Substitutions in a minibinder against DNA polymerase subunit beta

The binder covered a surface of helices, strands and loops on DNA polymerase subunit beta from Alphaproteobacteria. Nonpolar side chains lay there beside a cluster of aspartates, with several arginines around them. The binder, 76 residues long, met this surface with its first and third helices. All structures and binding effects described here were predicted by computation, not measured in a laboratory.

Target sequence: MIDERNIQQIGTLLAEAIGPSRIILFGSFARGDAREESDLDLLVVEPAVENRVREITRLQQLLRPLRIPVDLLVCSVAEMEERRTYSSGAIYWALQEGRIIHDSLG

Starting binder: SEEDEELQEVLRLARRKLKRLARRYKEAKVFLRILDEVERLAREGKLSLEAAYNFYEYIMYYGYELEEEEEKEEEQ

Backbone model:
């Protein structure tokens, strides 16, 4: 059901709502072994994030009309740089193995 | 309050993810029972927003790990 066009559409919608950002696809869709029931897992990197939960909520509400099951993580650039050196956690693995679908951080 | 709304949303997102994982991976069902207890703590005012978010982030990682293990088994 979810295909590459849907993925790019989601990336575009998120980028328009955020501005400068990096959007990273990880999990089964990034590996190419997604199934019909797989969620679309995205890490959103923003220059600064004052409240992670409020931002996730805002972005989830933006995506709701698409009726696509998207799971989001949000971090700042500073957190991204810190997490690169950790050897565990979803953000670490998204950074190591994910596919960048949008990058306007510069 | 705003923080209470944010807490409930984080737990809803975690439950949504776990329900989908539990349909594919039987072992994920234990985390649905754990989430029931986490939600009870939240109703009792004993769960911080940070703790709820850390649980959600862990569930995202757990899902990644389950899919990774399935892929390795298929390659063998």
């Amino acid at each position: 059901m979810i295909d590459e066009r849907n993925i790019q559409q989601i990336g575009t919608l998120l980028a328009e709502a955020i501005g400068p950002s990096r959007i990273i696809l990880f999990g089964s869709f990034a590996r190419g072994d997604a199934r019909e029931e797989s969620d679309l897992d995205l890490l959103v990197v923003e220059p600064a994030v004052e409240n992670r939960v409020r931002e996730i909520t805002r972005l989830q509400q933006l995506l709701r009309p698409l009726r696509i099951p998207v799971d989001l993580l949000v971090c700042s650039v500073a957190e991204m740089e810190e997490r690169r050196t950790y050897s565990s956690g979803a953000i670490y693995w998204a950074l190591q193995e994910g596919r960048i679908i949008h990058d306007s951080l510069g | 309050s705003e923080e209470d709304e944010e807490l409930q949303e984080v737990l809803r997102l975690a439950r949504r993810k776990l329900k989908r994982l539990a349909r594919r991976y039987k072992e994920a069902k234990v985390f649905l029972r754990i989430l029931d207890e986490v939600e009870r703590l939240a109703r009792e005012g004993k769960l911080s927003l940070e703790a709820a978010y850390n649980f959600y982030e862990y569930i995202m990682y757990y899902g990644y790990e389950l899919e990774e293990e399935e892929e390795k088994e298929e390659e063998q």

Each step was applied to the baseline, the best design up to that point. Substituted residues always belong to the binder, and the partners they touched belong to the target.

1. Y61M replaced a helix 3 tyrosine that rested on the target's Gly89, Ala90 and Trp93. The variant scored below the baseline and was dropped. Methionine reached the same residues, so the contacts alone did not explain the loss. A flat, rigid ring may fit against glycine and tryptophan better than a flexible chain does.

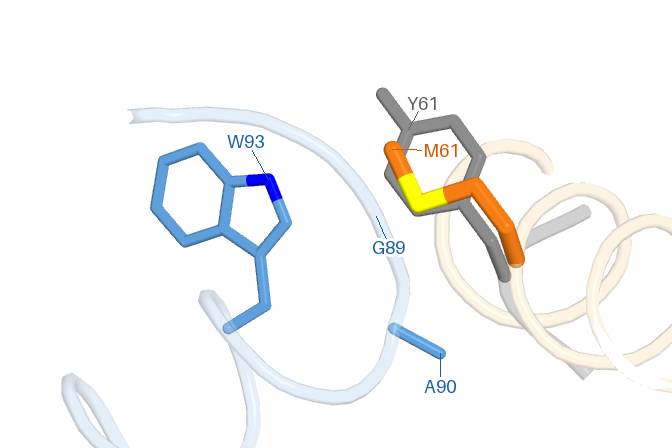
Y61M, with the old side chain in gray, the new one in orange, and target Gly89, Ala90 and Trp93 in blue. Here and below, any dashes link polar atoms that lie close in one sampled model; the text counts only contacts that most of the models share.

2. E74F exchanged a glutamate near the end of helix 3, salt-bridged to the target's Arg35, for an aromatic residue. It was predicted to be neutral and was not kept. Phenylalanine lay against Arg35, and binder Glu71 lost its bridge to Arg31. Contact between the ring and the arginine may have offset the lost charge pairing.

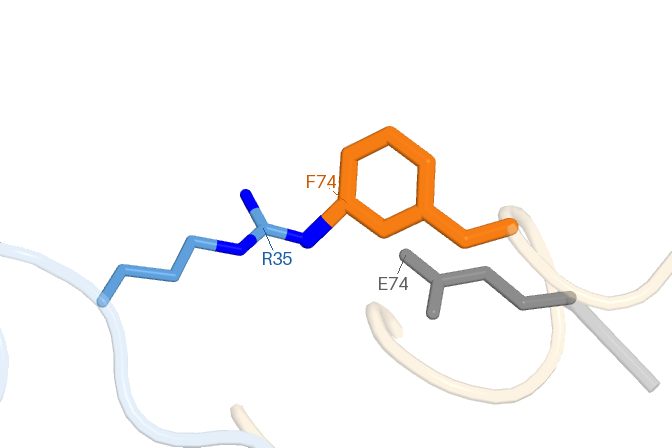
E74F beside target Arg35.

3. R12Q, L49M, E70D and E74S came together. Arg12 had sat near the like-charged Arg64, Leu49 had grazed Val53, and Glu70 and Glu74 had paired with Arg35. The predicted effect was negative, and the baseline stood. Gln12 had no stable partner, Met49 settled on Val53, Asp70 hardly reached Arg35, and Ser74 hydrogen-bonded to it. Binder Arg16 let go of Val70 and Asp71 and approached Arg64, while binder Lys17 lost Asp41. The lost salt bridges may have outweighed the added packing.

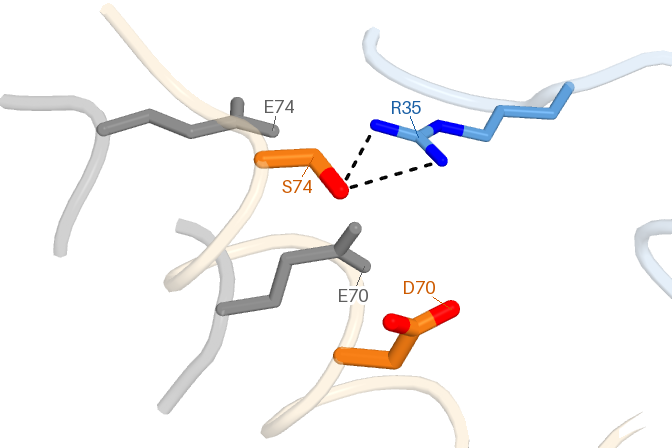
E70D and E74S beside target Arg35.

4. E6F altered a helix 1 glutamate that lay against Val53 and formed a salt bridge with Arg54. The substitution was predicted to be deleterious and was discarded. The ring touched Val53, Arg54 and Thr57, but this broader contact apparently did not repay the loss of a negative charge beside the arginine.

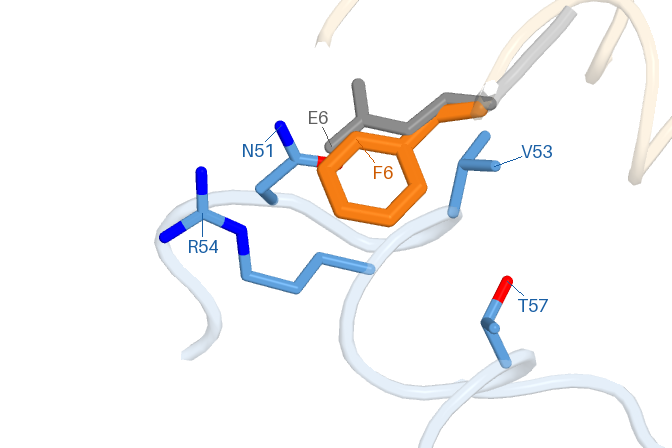
E6F with target Asn51, Val53, Arg54 and Thr57.

5. This step combined E9T, Y53H, E67N and E71N. Glu9 had touched Thr57, and Tyr53 had rested on Arg52 and Ile56. Glu67 and Glu71 had both paired with Arg31, though each sat near a target aspartate, and Glu67 also bonded to the Ser28 backbone. The variant scored about level with the baseline, which stayed. Thr9 shifted to Val53, His53 kept only Arg52, Asn67 made little contact, and Asn71 hydrogen-bonded to Asp33. Binder Glu57 gained bonds to the backbone of Ala90 and Ile91. These bonds and the reduced repulsion plausibly balanced the lost bridges.

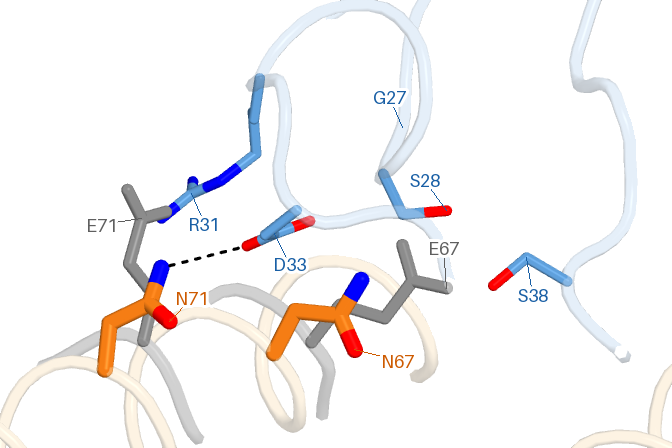
E67N and E71N with target Ser28, Arg31, Asp33 and Ser38.

6. E2L, E57Y, E67Y and E70D replaced glutamates that paired with Arg54, Arg83, Arg31 and Arg35, respectively. Glu57 also leaned on Leu73. The design scored far below the baseline and was rejected. It could not be placed reliably on the target, so there were no new contacts to read. Removing so much charge complementarity while adding bulky rings was a possible cause.

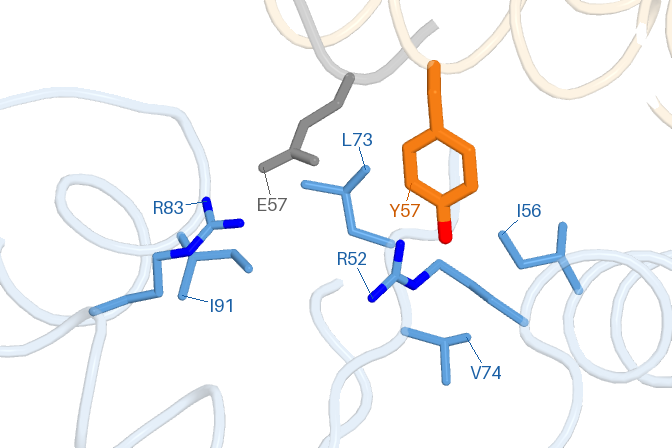
E57Y with target Arg52, Leu73, Arg83 and Ile91.

7. K17R changed the helix 1 lysine that bridged the target's acidic cluster of Asp39, Asp41 and Asp71. Its predicted effect was negative, so lysine stayed. Arginine paired with Asp41 and Asp71 but lost Asp39 and the close packing. The compact ammonium group probably fitted among these carboxylates better than a broad, planar guanidinium.

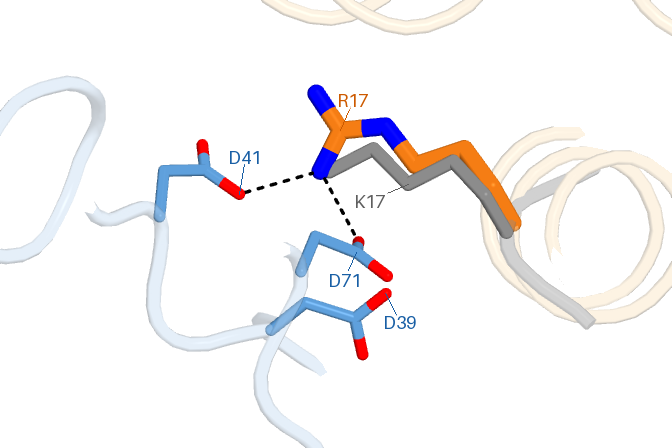
K17R with target Asp39, Asp41 and Asp71.

8. M60H replaced a methionine in the middle of helix 3 that lay across the target's strand residues Asp41, Asp71 and Leu73. It scored below the baseline and was set aside. Histidine retained only Leu73, suggesting that a polar ring covered this stretch of sheet less well than a nonpolar chain.

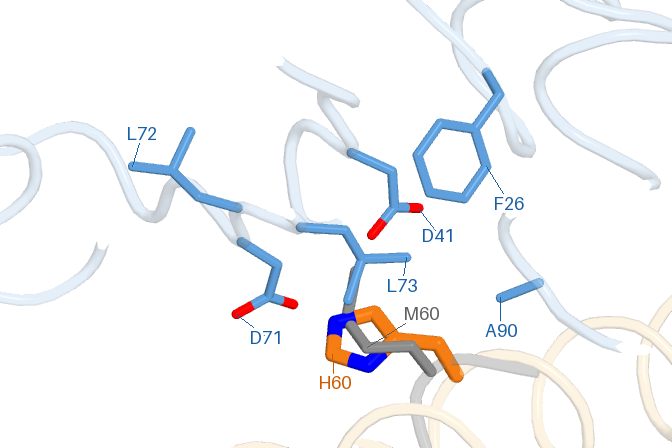
M60H with target Phe26, Asp41, Asp71 and Leu73.

9. R12W, R20K, E57D and Y64F were made at once. Arg12 had been near Arg64, Arg20 had engaged Asp39 and Pro69, and Glu57 had reached Leu73 and Arg83. Tyr64 had rested on Gly27 and Trp93 while hydrogen-bonding to Glu97. The set was predicted to be strongly deleterious and was dropped. Trp12 lay on Arg64 and Lys20 preserved the Asp39 bridge, but the shorter Asp57 lost Arg83. Phe64, lacking the hydroxyl, touched Phe26 and Gly27 and gave up Trp93 and Glu97. The losses at positions 57 and 64 were plausible causes, though neither was isolated.

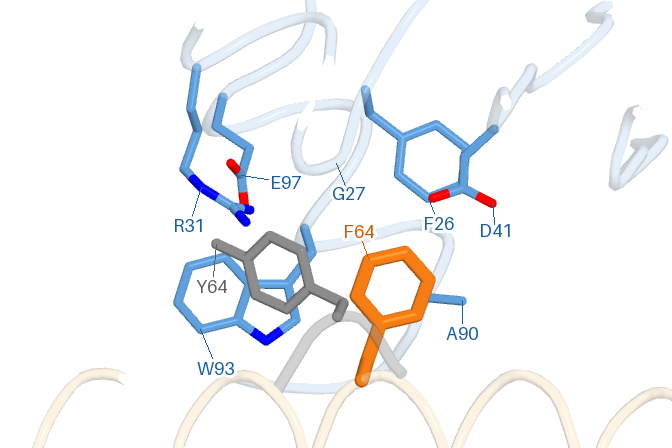
Y64F with target Phe26, Gly27, Trp93 and Glu97.

10. V10I enlarged a helix 1 valine that touched the target's Val53. The variant scored above the baseline and took its place. Isoleucine kept Val53 and also reached Ile56. Its extra carbon probably filled space against the target helix while preserving valine's beta-branched shape.

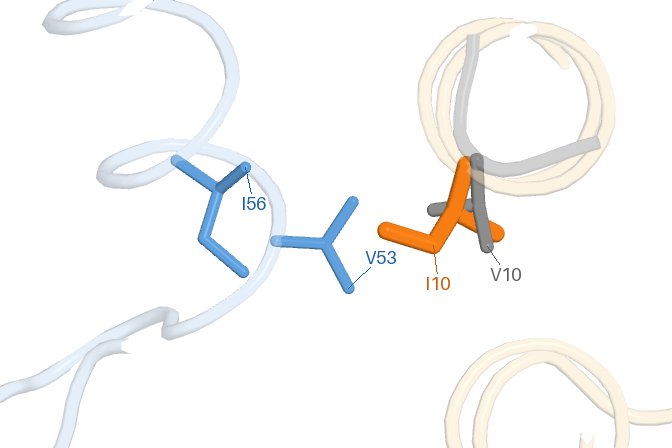
V10I with target Val53 and Ile56.

11. I10L swapped that isoleucine, in contact with Val53 and Ile56, for its isomer. The predicted effect was negative, and Ile10 was retained. Leucine touched only Val53, as valine had. Since the isomers are equal in size, the position of the branch seemed to decide the fit.

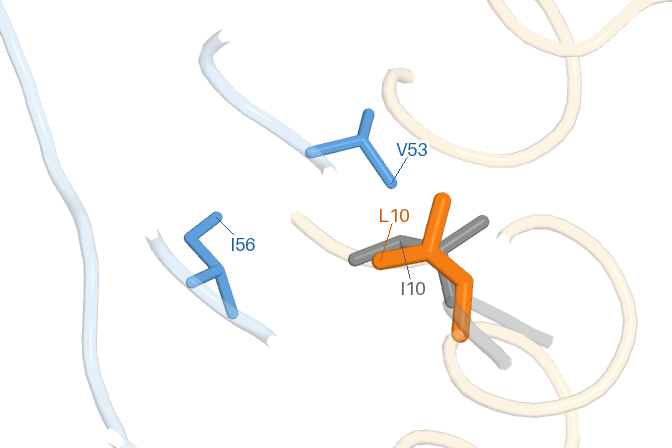
I10L with target Val53 and Ile56.

12. Y53Q replaced a helix 3 tyrosine that, in this baseline, spread over Arg52, Val53 and Ile56 and hydrogen-bonded to Arg52. It scored far below the baseline and was discarded. Glutamine held only Val53. Histidine had kept Arg52 in the neutral combination of step 5, so the site probably needed a ring or enough nonpolar bulk to lie along that arginine.

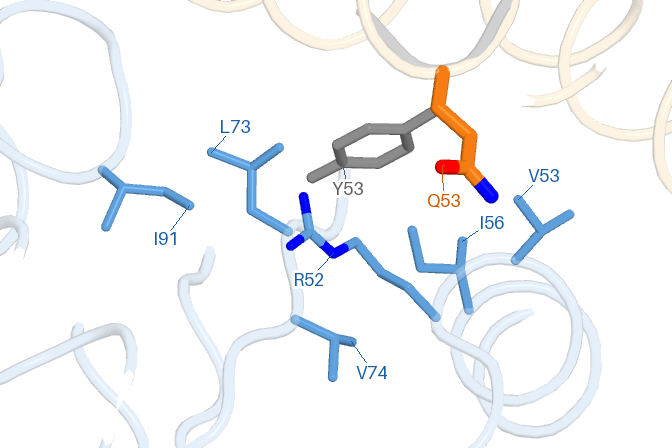
Y53Q with target Arg52, Val53 and Ile56.

13. This step joined R16M, E57D, E67D and E71K. Arg16 had engaged Asp71 and the Val70 backbone, Glu57 had paired with Arg52 and Arg83, Glu67 with Arg31, and Glu71 with Arg35 while lying against Asp33. The predicted effect was strongly negative, and nothing was carried forward. Met16 and Asp67 found no lasting partners, Asp57 kept only Arg83, and Lys71 only Asp33. Bridges formed by binder Arg20 and Glu68 apparently could not compensate. E57D had now appeared in two large declines, hinting that reach mattered there, although it was never tested alone.

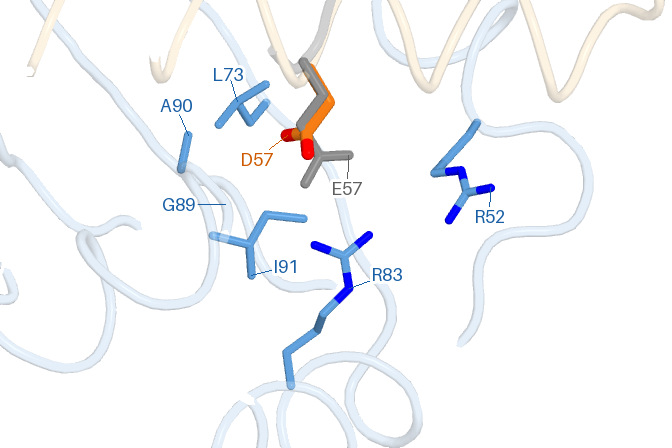
E57D with target Arg52, Leu73 and Arg83.

14. M60I and E74R changed a methionine resting on Asp71 and Leu73 and a glutamate paired with Arg35. The design scored far above the baseline, and both substitutions were carried forward. The contacts did not account for this. Ile60 touched the same residues, Arg74 brought a positive charge close to Arg35, and binder Arg16 and Lys17 lost their bridges to Asp71 and Asp41, respectively. A stiffer nonpolar side chain might sit on the strand at less cost in flexibility, but the gain could be assigned only to the pair.

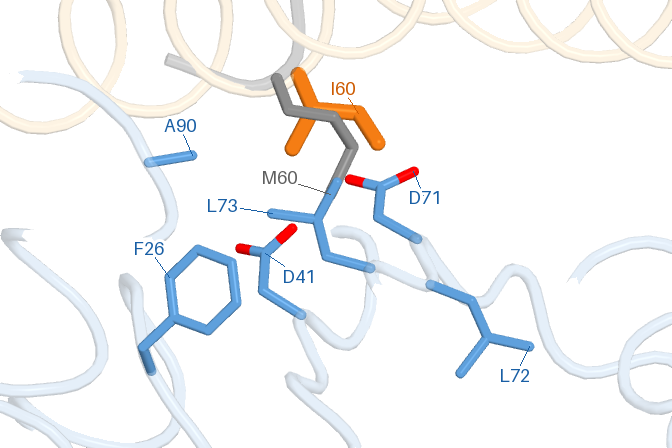
M60I with target Phe26, Asp41, Asp71 and Leu73.

15. E2R, R12G, E68K and E71A came together. Glu2 had paired with Arg54 and Glu71 with Arg35, while Arg12, Glu68 and Glu71 had sat near the like charges of Arg64, Glu97 and Asp33, respectively. The combination was predicted to be beneficial and became the baseline. Lys68 formed a salt bridge with Glu97 and lay along Arg31, Ala71 touched Asp33, and Gly12 made no consistent contact. Arg2 rested against Arg54 despite their shared charge. Relief of repulsion elsewhere, with the new bridge, may have outweighed that cost.

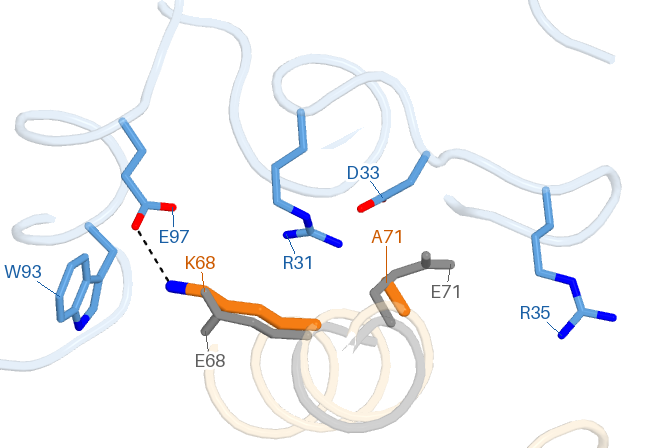
E68K and E71A with target Arg31, Asp33, Arg35 and Glu97.

16. A51Q and E70D altered a helix 3 alanine with no regular target partner and a glutamate bridged to Arg35. The pair was predicted to be neutral and was not adopted. Gln51 remained unengaged, Asp70 only brushed Arg35, and binder Glu67 lost its hold on Ser28. These loop contacts seemed to contribute little in this setting.

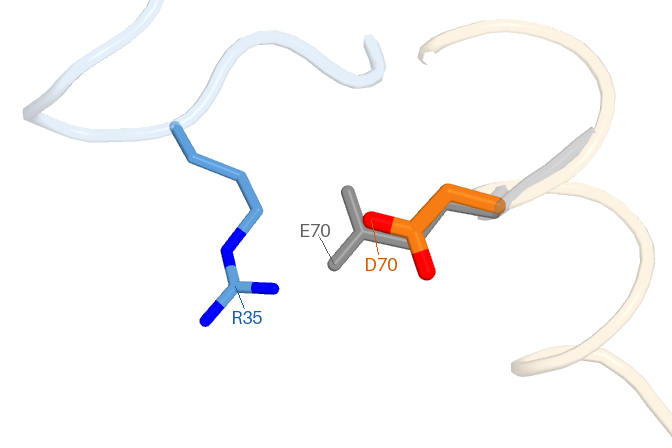
E70D beside target Arg35.

17. L7I and Y53L changed a helix 1 leucine without a stable target contact and the tyrosine covering Arg52, Val53 and Ile56. The variant scored about the same as the baseline, which was retained. Ile7 gained no partner, and Leu53 kept Arg52 and Val53 but not Ile56. Set against the glutamine result, this suggested that packing along Arg52 mattered more than aromaticity.

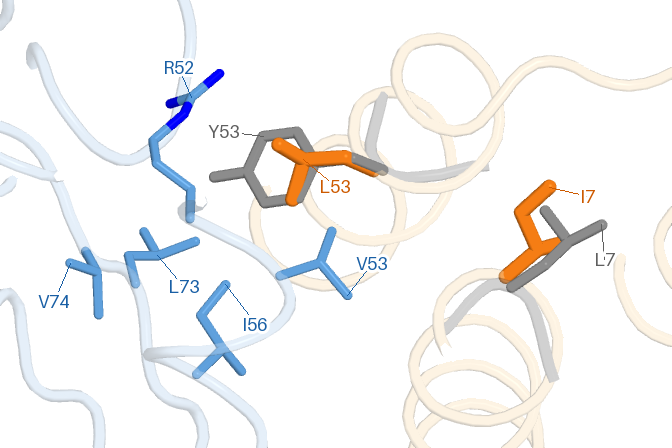
Y53L and L7I with target Arg52, Val53 and Ile56.

The best design came from step 15 and carried E2R, V10I, R12G, M60I, E68K, E71A and E74R. It scored far above the starting binder, and its interface was predicted with confidence.

Final binder: SREDEELQEILGLARRKLKRLARRYKEAKVFLRILDEVERLAREGKLSLEAAYNFYEYIIYYGYELEKEEAKEREQ

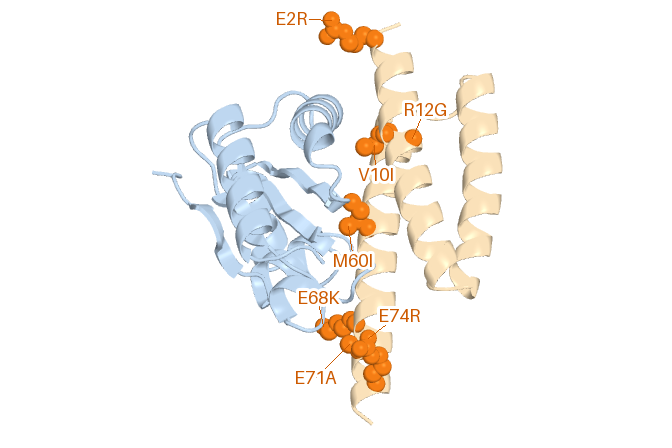
The final complex, with the target in pale blue, the binder in pale orange, and side chains that differ from the start as orange spheres.

On binder helix 1, the predictions favored glutamate at position 6 for the target's Arg54, and lysine at 17 for the aspartate cluster, with binder Arg20 also holding Asp39. At position 10, isoleucine was preferred to valine or leucine against Val53, although its contact with Ile56 did not persist in the final model.

On helix 3, they favored a ring or bulky nonpolar residue at 53 along the target's Arg52, a nonpolar chain at 60 over Asp71 and Leu73, and tyrosine at 61 against Trp93. Evidence from combined substitutions, and so less certain, supported glutamate at 57 for Arg83, isoleucine at 60, and tyrosine at 64 and lysine at 68 for Glu97. Positions 70, 71 and 74, facing the target's Asp33 and Arg35 loop, appeared more tolerant.

The predictions disfavored glutamine at 53, histidine at 60, trading the charge at 6 for a ring, and combinations that shortened or replaced binder Glu57. Even conservative exchanges at 10 and 17 scored below the baseline, so this surface appeared to select for side-chain shape as well as charge and hydrophobicity.